# Mutating a minibinder against bacterial cysteine dioxygenase

The target is a bacterial cysteine dioxygenase, or possibly one domain of it. The site of interest is a surface of β-strands bordered by helices and loops, with a mixture of aromatic, polar and acidic side chains.

Target sequence: MLETPENIQKLVDLLANNSNEEYNAVLNDFDFSTIDFKPYQSWSSKKYTRNCLYKDLNFELILLCWEHGQETPIHGHDGEDCWVYLLEGEMKEVFFNMDDNDNLIADDSQTVETNQVTFMDDSQGFHKLKNGHDGRSMSLHLYAKPIENCESFDEKSQQFVKRSLNFDTNSDKY

The starting design is a 78-residue minibinder that meets this site mainly through its second and fourth helices.

Starting sequence: SLLEELKAAEDEEAEVDEDDEETQQQQRQDFQELYMRFRRNGGNLDFENEEDAEEFLKRFKRLPPRFRRRVMRGILRR

Backbone model:
Amino acid sequence: MLETPENIQKLVDLLANNSNEEYNAVLNDFDFSTIDFKPYQSWSSKKYTRNCLYKDLNFELILLCWEHGQETPIHGHDGEDCWVYLLEGEMKEVFFNMDDNDNLIADDSQTVETNQVTFMDDSQGFHKLKNGHDGRSMSLHLYAKPIENCESFDEKSQQFVKRSLNFDTNSDKY
Amino acid sequence: SLLEELKAAEDEEAEVDEDDEETQQQQRQDFQELYMRFRRNGGNLDFENEEDAEEFLKRFKRLPPRFRRRVMRGILRR
Repeated sequence: MLETPENIQKLVDLLANNSNEEYNAVLNDFDFSTIDFKPYQSWSSKKYTRNCLYKDLNFELILLCWEHGQETPIHGHDGEDCWVYLLEGEMKEVFFNMDDNDNLIADDSQTVETNQVTFMDDSQGFHKLKNGHDGRSMSLHLYAKPIENCESFDEKSQQFVKRSLNFDTNSDKY
Repeated sequence: SLLEELKAAEDEEAEVDEDDEETQQQQRQDFQELYMRFRRNGGNLDFENEEDAEEFLKRFKRLPPRFRRRVMRGILRR
């Protein structure tokens, strides 16, 4: 089919030519029906997958593929801004913060529906994403700077620990 | 200052029904759009003209209290 995803490259060019503060508008205005994501998907019964679509020094685009019930740990974004655009399905996002006694609390949640974007920066705290949708979900994640690690909450120790982030596939190698 | 007006408005009663899921979704979108307005202004409240500052305050007042708190959290932590 398409050997080079010209419409992914069009999105990349739009992001490269706009400031980080304009990314929300770029994602909301972009026609994602022009992109065939099938070549970039991967699916695992164990956990959601992270599929790198593009990465440079200024931003990265990652496709996440979720079977029913798959979720992230509670995590932060290493000081970087994150946009999540839901391409297919439905996701639940739960926001977490530390209270005055340094206890981790859930302080808001929302449903993210297909074609909606959500934004998070460090001032918003931490979050968790889960595919509670009866079926698969796919989301596009845009980081204003690439992140290779994030703070993730470890349930056993009840502490945040720094964990490496890895790609399950990487089409940017082309 | 706009910061003082936002702090004063934070406790005002919400104008929108909070029980309806469709309304809650719109309120989340309204929150995100307002917060991005703050971010597009360089992460500060020093808007170039009075009209932009007035519009920011107007939109802030239309948010339900929980989203007003999230906007203020973002402003004060930056």

All structures and binding effects described here come from a model, so experiments might tell a different story.

## Design 1: R70K

Binder Arg70, on helix 4, lies against target Phe95, forms a salt bridge with Asp108 and hydrogen bonds to Gln124. With R70K, the design underperforms the start in silico, and the mutation is dropped. The model cannot place this variant reliably. Since lysine keeps the charge, the likely loss is arginine's broad, flat end group and the packing and hydrogen bonding it offers.

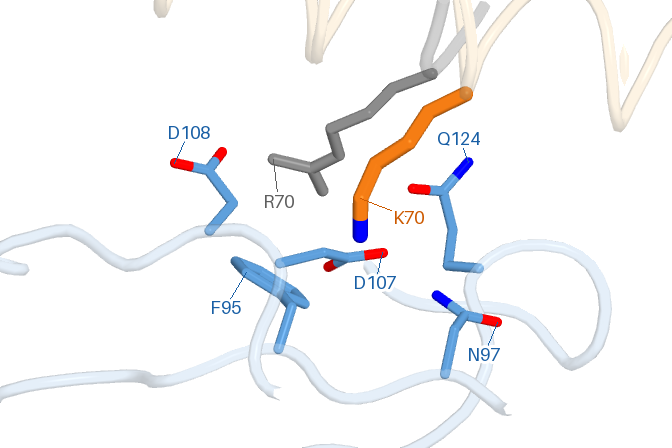
R70K laid onto the earlier pose, with the old side chain gray, the new one orange, and target residues including Phe95, Asp108 and Gln124 blue. In every panel, a dashed line is a polar contact in that particular model; the text goes by what most predictions agree on, which may be fewer bonds.

## Design 2: R73Y and G74P

Further along helix 4, binder Arg73 pairs with target Asp107, while binder Gly74 only grazes target Ser123 and Gln124. Together, R73Y and G74P are computed to be unfavorable, so the start stands. No dependable binding geometry emerges. Proline could distort the helix and tyrosine cannot form the salt bridge, so either might be responsible.

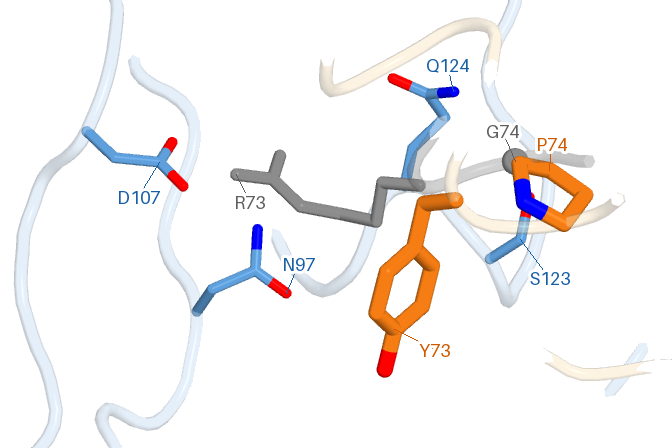
R73Y and G74P laid onto the earlier pose, near target Asn97, Asp107, Ser123 and Gln124.

## Design 3: Q25I, M36D and R78F

On binder helix 2, Gln25 brushes target Thr111 and Gln116, and Met36 rests on target Phe119. The binder's terminal Arg78 pairs with target Asp121. The triple mutant comes out behind the start in the prediction and is set aside. Its placement is uncertain, but putting aspartate against an aromatic ring and removing a salt bridge are both plausible costs.

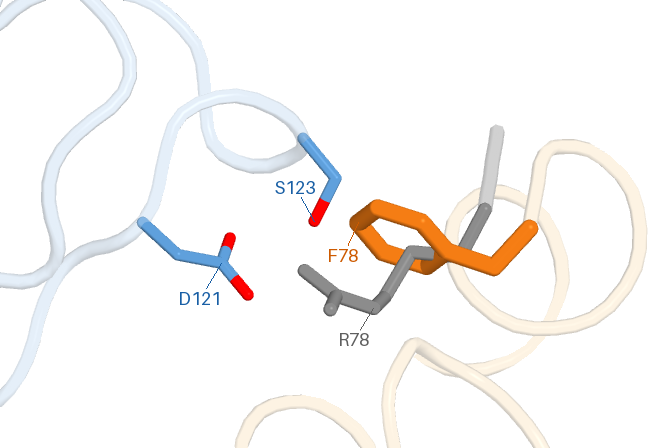
R78F laid onto the earlier pose, beside target Asp121 and Ser123.

## Design 4: Q32M

Binder Gln32, on helix 2, makes only glancing contact with target Gln110 and the strand from Val117 to Phe119. Q32M is predicted to be tolerated, without a gain, and is not kept. Methionine settles against target Phe119, but binder Tyr35 loses its contacts with target Asp121, so the changes may cancel.

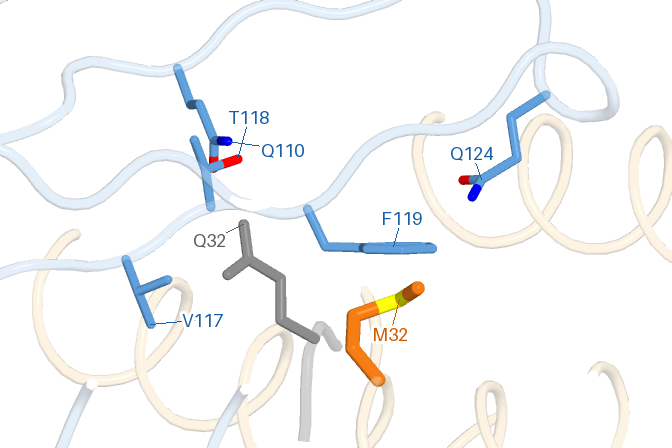
Q32M with target Gln110, Val117, Thr118 and Phe119.

## Design 5: E21D and R40K

Both mutations fall on helix 2. Binder Glu21 has no lasting target contact, and binder Arg40 leans on the target's own Glu21. The pair outperforms the start in silico, giving a new best design so far.

Binder Lys40 keeps that packing and adds a salt bridge to target Glu22, while binder Gln32 now packs against target Phe119 and hydrogen bonds to its backbone. These gains may outweigh two apparent costs: binder Asp21 sits near the like charge of target Glu113, and binder Arg70 loses its salt bridge to target Asp108. Neither mutation is tested alone.

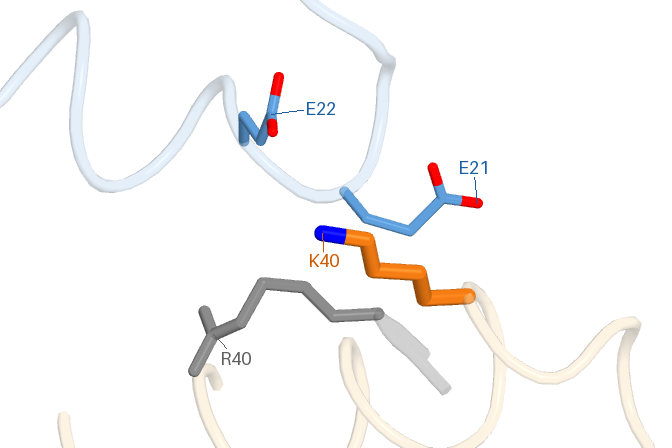
R40K beside target Glu21 and Glu22.

## Design 6: D21E, Q25H and M36F

In design 5, binder Asp21 is near target Glu113, binder Gln25 touches target Gln116, and binder Met36 lies on target Glu21 and Phe119. Mutating all three leaves the prediction about level, so design 5 stays. Binder Phe36 reaches target Trp83 as well, and binder His25 keeps the Gln116 contact. However, the like charges at binder position 21 persist and binder Lys40 loses its contacts, perhaps offsetting the extra aromatic packing.

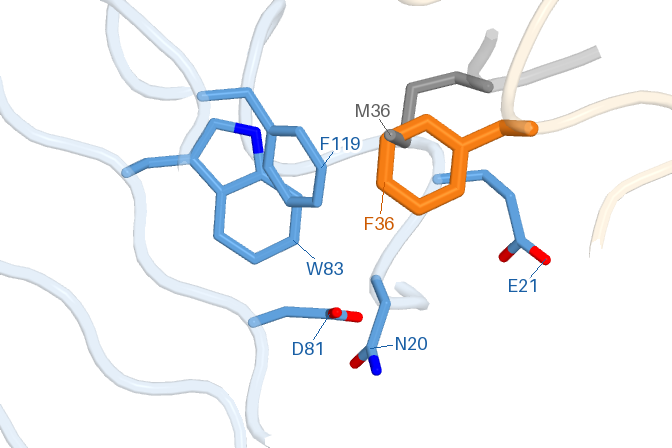
M36F among target Asn20, Glu21, Trp83 and Phe119.

## Design 7: D21P, Q32I and M36F

Binder Asp21 and Met36 start from those same contacts, while binder Gln32 packs against target Thr118 and Phe119 and hydrogen bonds to Asn24 and the Phe119 backbone. This combination is predicted to be advantageous over design 5, and all three mutations are carried forward.

Binder Ile32 and Phe36 both contact target Trp83 and Phe119, and binder Pro21 removes the negative charge beside target Glu113, although the salt bridge to target Glu22 is lost. Better cover of the aromatic patch and less repulsion are reasonable explanations. M36F also appears in design 6, which brings no gain, so it cannot simply take the credit.

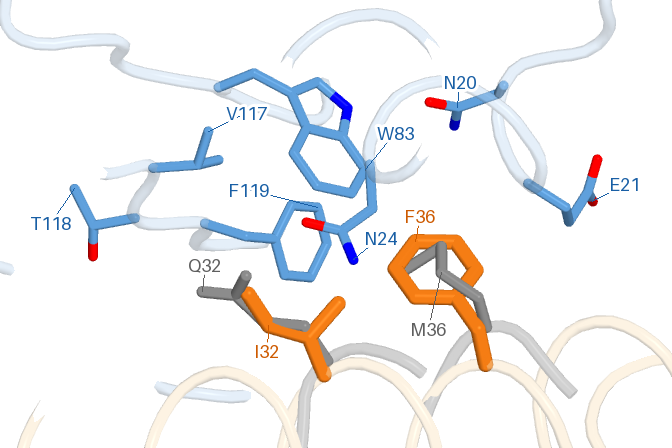
Q32I and M36F with target Asn20, Glu21, Asn24, Trp83 and Phe119.

## Design 8: R39W

Binder Arg39, on helix 2, forms salt bridges with target loop residues Asp81 and Asp121. R39W is predicted to be severely damaging relative to design 7 and is discarded. The model finds no convincing pose, probably because a bulky, neutral ring cannot satisfy the carboxylates that arginine pairs with.

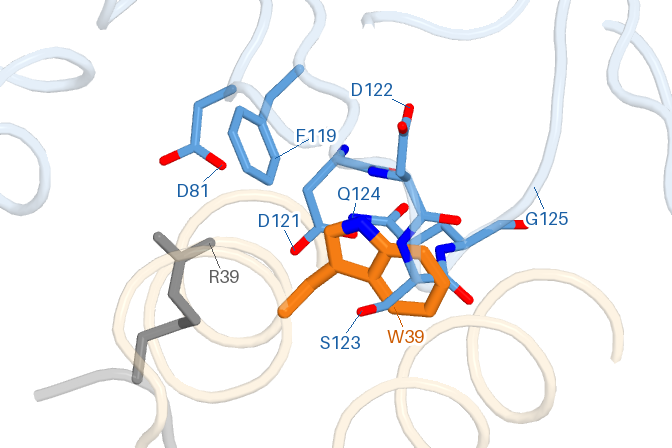
R39W laid onto the earlier pose, near target Asp81, Phe119 and Asp121.

## Design 9: I32R, R39K and R77L

Binder Ile32 sits against target Asn24, Trp83 and Phe119, and binder Arg39 bridges the same aspartates. On helix 4, binder Arg77 hydrogen bonds to target Asn97 and touches Ser123. The variant falls far behind design 7 in the prediction and is not kept. Its contacts cannot be read with confidence. A charge introduced at the aromatic patch and lysine's more limited hydrogen bonding are both suspects, but the three effects cannot be separated.

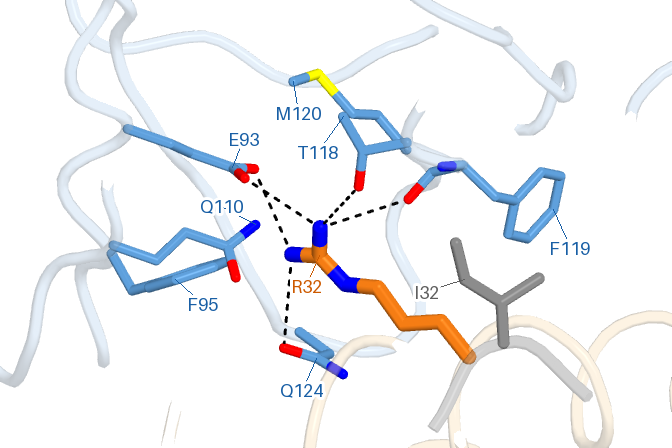
I32R with target Glu93, Phe95, Thr118 and Phe119.

## Design 10: P21Y and F36Y

Binder Pro21 skims target Glu113 and Gln116, while binder Phe36 nestles among target Asn20, Glu21, Trp83 and Phe119. Tyrosine at both positions is computed to be strongly unfavorable, leaving design 7 in place. No reliable pose is available to explain why. The added hydroxyl at binder position 36 may fit poorly, or the large ring at 21 may interfere.

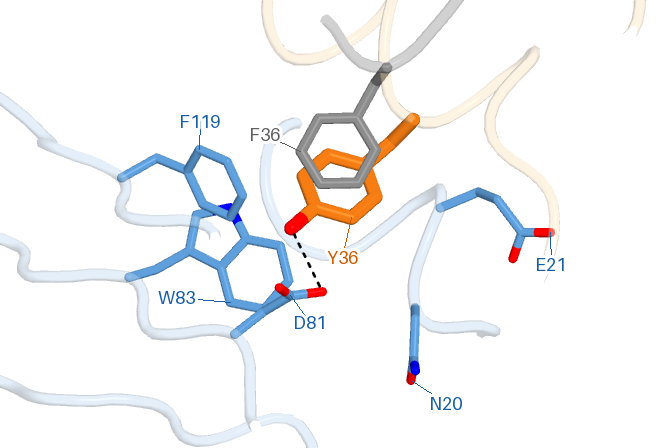
F36Y among target Asn20, Glu21, Asp81, Trp83 and Phe119.

## Design 11: R28E

From helix 2, binder Arg28 hydrogen bonds to target Gln110 and Gln116 and to the backbone of Thr111 and Val117, and also lies against Thr118. R28E underperforms design 7 by a wide margin in silico and is dropped. Glutamate makes no sustained target contact. It cannot donate hydrogen bonds as arginine does, and its charge probably suits this acidic target poorly.

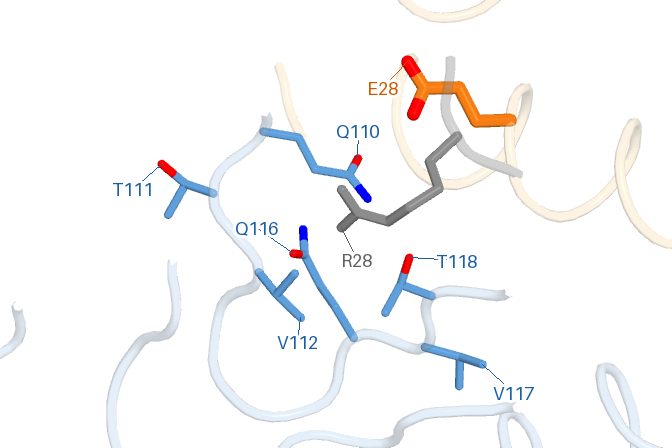
R28E with target Gln110, Thr111, Gln116, Val117 and Thr118.

## Design 12: F67L and R70Y

On helix 4, binder Phe67 hardly reaches target Gln110, while binder Arg70 contacts target Phe95 and hydrogen bonds to Gln124. The double mutation is computed to be roughly neutral, so design 7 remains the best design so far.

Binder Tyr70 packs against target Gln124 and bonds to its backbone, while binder Arg73 loses its salt bridge to target Asp107. Set beside R70K, this suggests that a flat, polar group matters more here than charge, though the background differs and F67L may contribute.

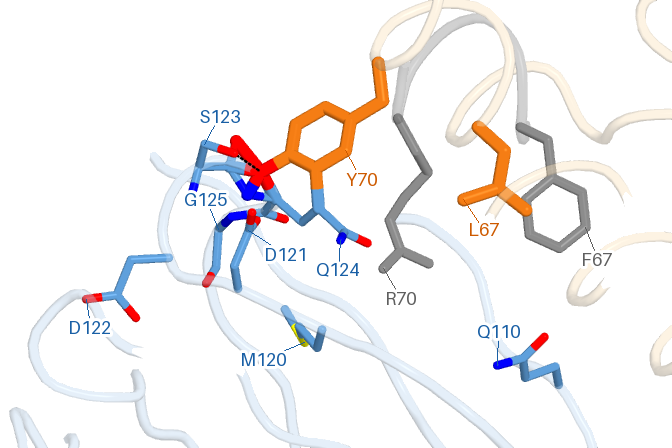
R70Y and F67L near target Gln110, Ser123 and Gln124.

## Design 13: Q29N

Binder Gln29, on helix 2, hydrogen bonds to Asn24 and Asn28 in a target helix. Shortened to asparagine, it gives a design that comes out ahead of design 7 in the prediction and becomes the best design so far.

Binder Asn29 keeps the same partners, so its own contacts do not explain the gain. The shorter side chain may let the helix settle differently: the backbone of binder Pro21 now bonds to target Gln116, and binder Gln25 to the backbone of target Val117, while binder Ile32 loses touch with target Trp83.

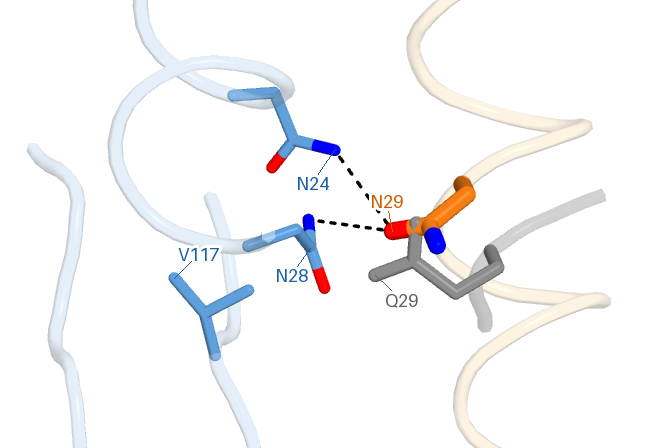
Q29N with target Asn24, Asn28 and Val117.

## Design 14: Y35N

Binder Tyr35, on helix 2, lies across target Phe119 and Asp121 and hydrogen bonds to Asp121 and Ser123. Against design 13, Y35N is predicted to be damaging and is not adopted. Asparagine makes only faint contact with target Phe119 and Asp121, and seems too short to replace either the ring or its hydroxyl.

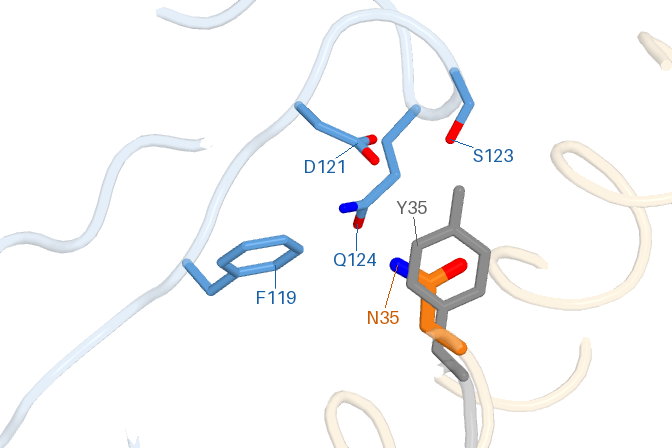
Y35N beside target Phe119, Asp121 and Ser123.

## Design 15: Q25N

Binder Gln25 now rests on target Gln116 and Val117 and bonds to the Val117 backbone. Q25N performs about as well as design 13 in silico and is not retained. Asparagine keeps only the Gln116 contact, but binder Arg28 shifts its backbone bond from target Thr111 to Val117, which may partly compensate.

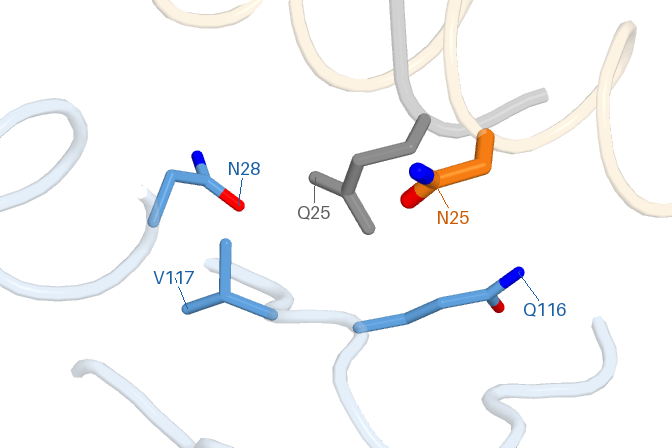
Q25N with target Asn28, Gln116 and Val117.

## Design 16: R77N

Binder Arg77 hydrogen bonds to target Asn97 and the Ser123 backbone, and packs against Ser123. R77N is predicted to be tolerated, with no advantage, so design 13 stays. Asparagine preserves the Ser123 contacts, suggesting that the charge and the bond to Asn97 are dispensable here.

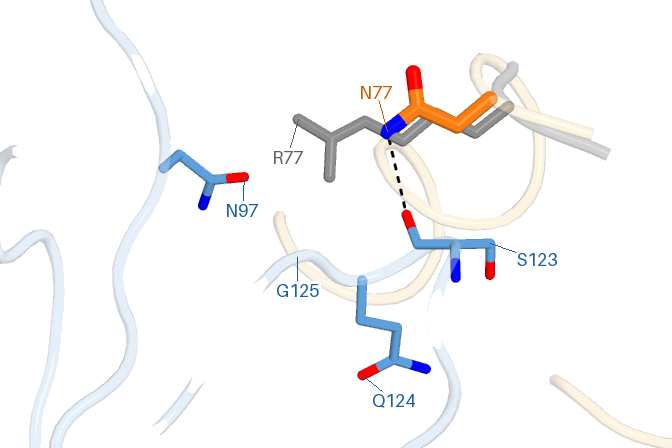
R77N near target Asn97, Ser123 and Gln124.

## Design 17: Q25N and V71L

Q25N again shortens the binder side chain on target Gln116 and Val117, while V71L changes a helix 4 residue with no persistent target contact. The prediction puts the pair about even with design 13, and neither is carried forward. Binder Asn25 behaves as before and binder Leu71 stays off the target, consistent with V71L having little effect.

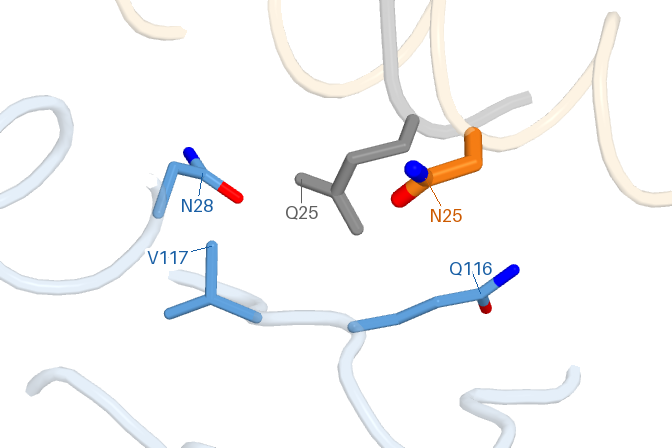
Q25N in the double mutant, with target Asn28, Gln116 and Val117.

## The final design

Design 13 is the best overall. It far outperforms the start in silico, and its interface is modelled with confidence. Relative to the start it carries E21P (by way of aspartate), Q29N, Q32I, M36F and R40K, all on helix 2.

Final sequence: SLLEELKAAEDEEAEVDEDDPETQQQQRNDFIELYFRFRKNGGNLDFENEEDAEEFLKRFKRLPPRFRRRVMRGILRR

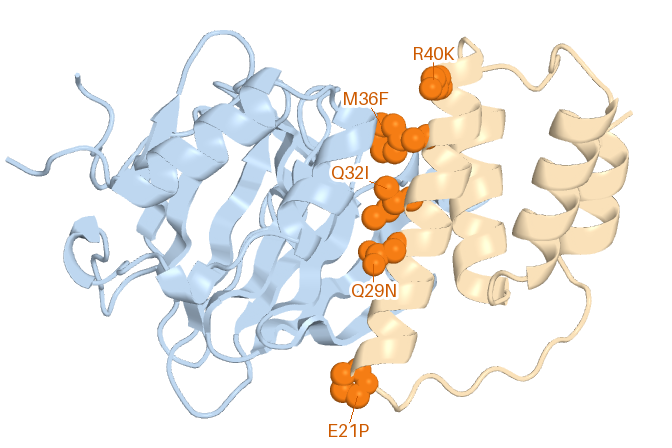
The final complex, with the target pale blue, the binder pale orange and the side chains that differ from the start as orange spheres.

## What this target wants from a binder

The predictions favor a helix that covers target Trp83 and Phe119 with hydrophobic side chains and surrounds them with well-placed polar ones. Binder Ile32 and Phe36 supply that cover, although their benefit is seen only together with Pro21. Single mutations give the clearest evidence for three anchors on the binder: Arg28, donating hydrogen bonds to the target strands; Arg39, pairing with target Asp81 and Asp121; and Tyr35, combining a ring on target Phe119 with a hydrogen-bonding tip.

Around these, the model prefers asparagine to glutamine at binder position 29, facing target Asn24 and Asn28. The favored combinations also put uncharged proline beside target Glu113 and binder Lys40 beside target Glu21. On binder helix 4, position 70 appears to suit a flat, polar group, while positions 25, 71 and 77 of the binder accept the changes in designs 15 to 17.

The predictions argue against an acid at binder position 28, tryptophan at 39, a short side chain at 35 and lysine at 70. Charged residues at 32 or 36, tyrosines at 21 and 36, and proline within helix 4 also look risky, though each is seen only alongside other mutations.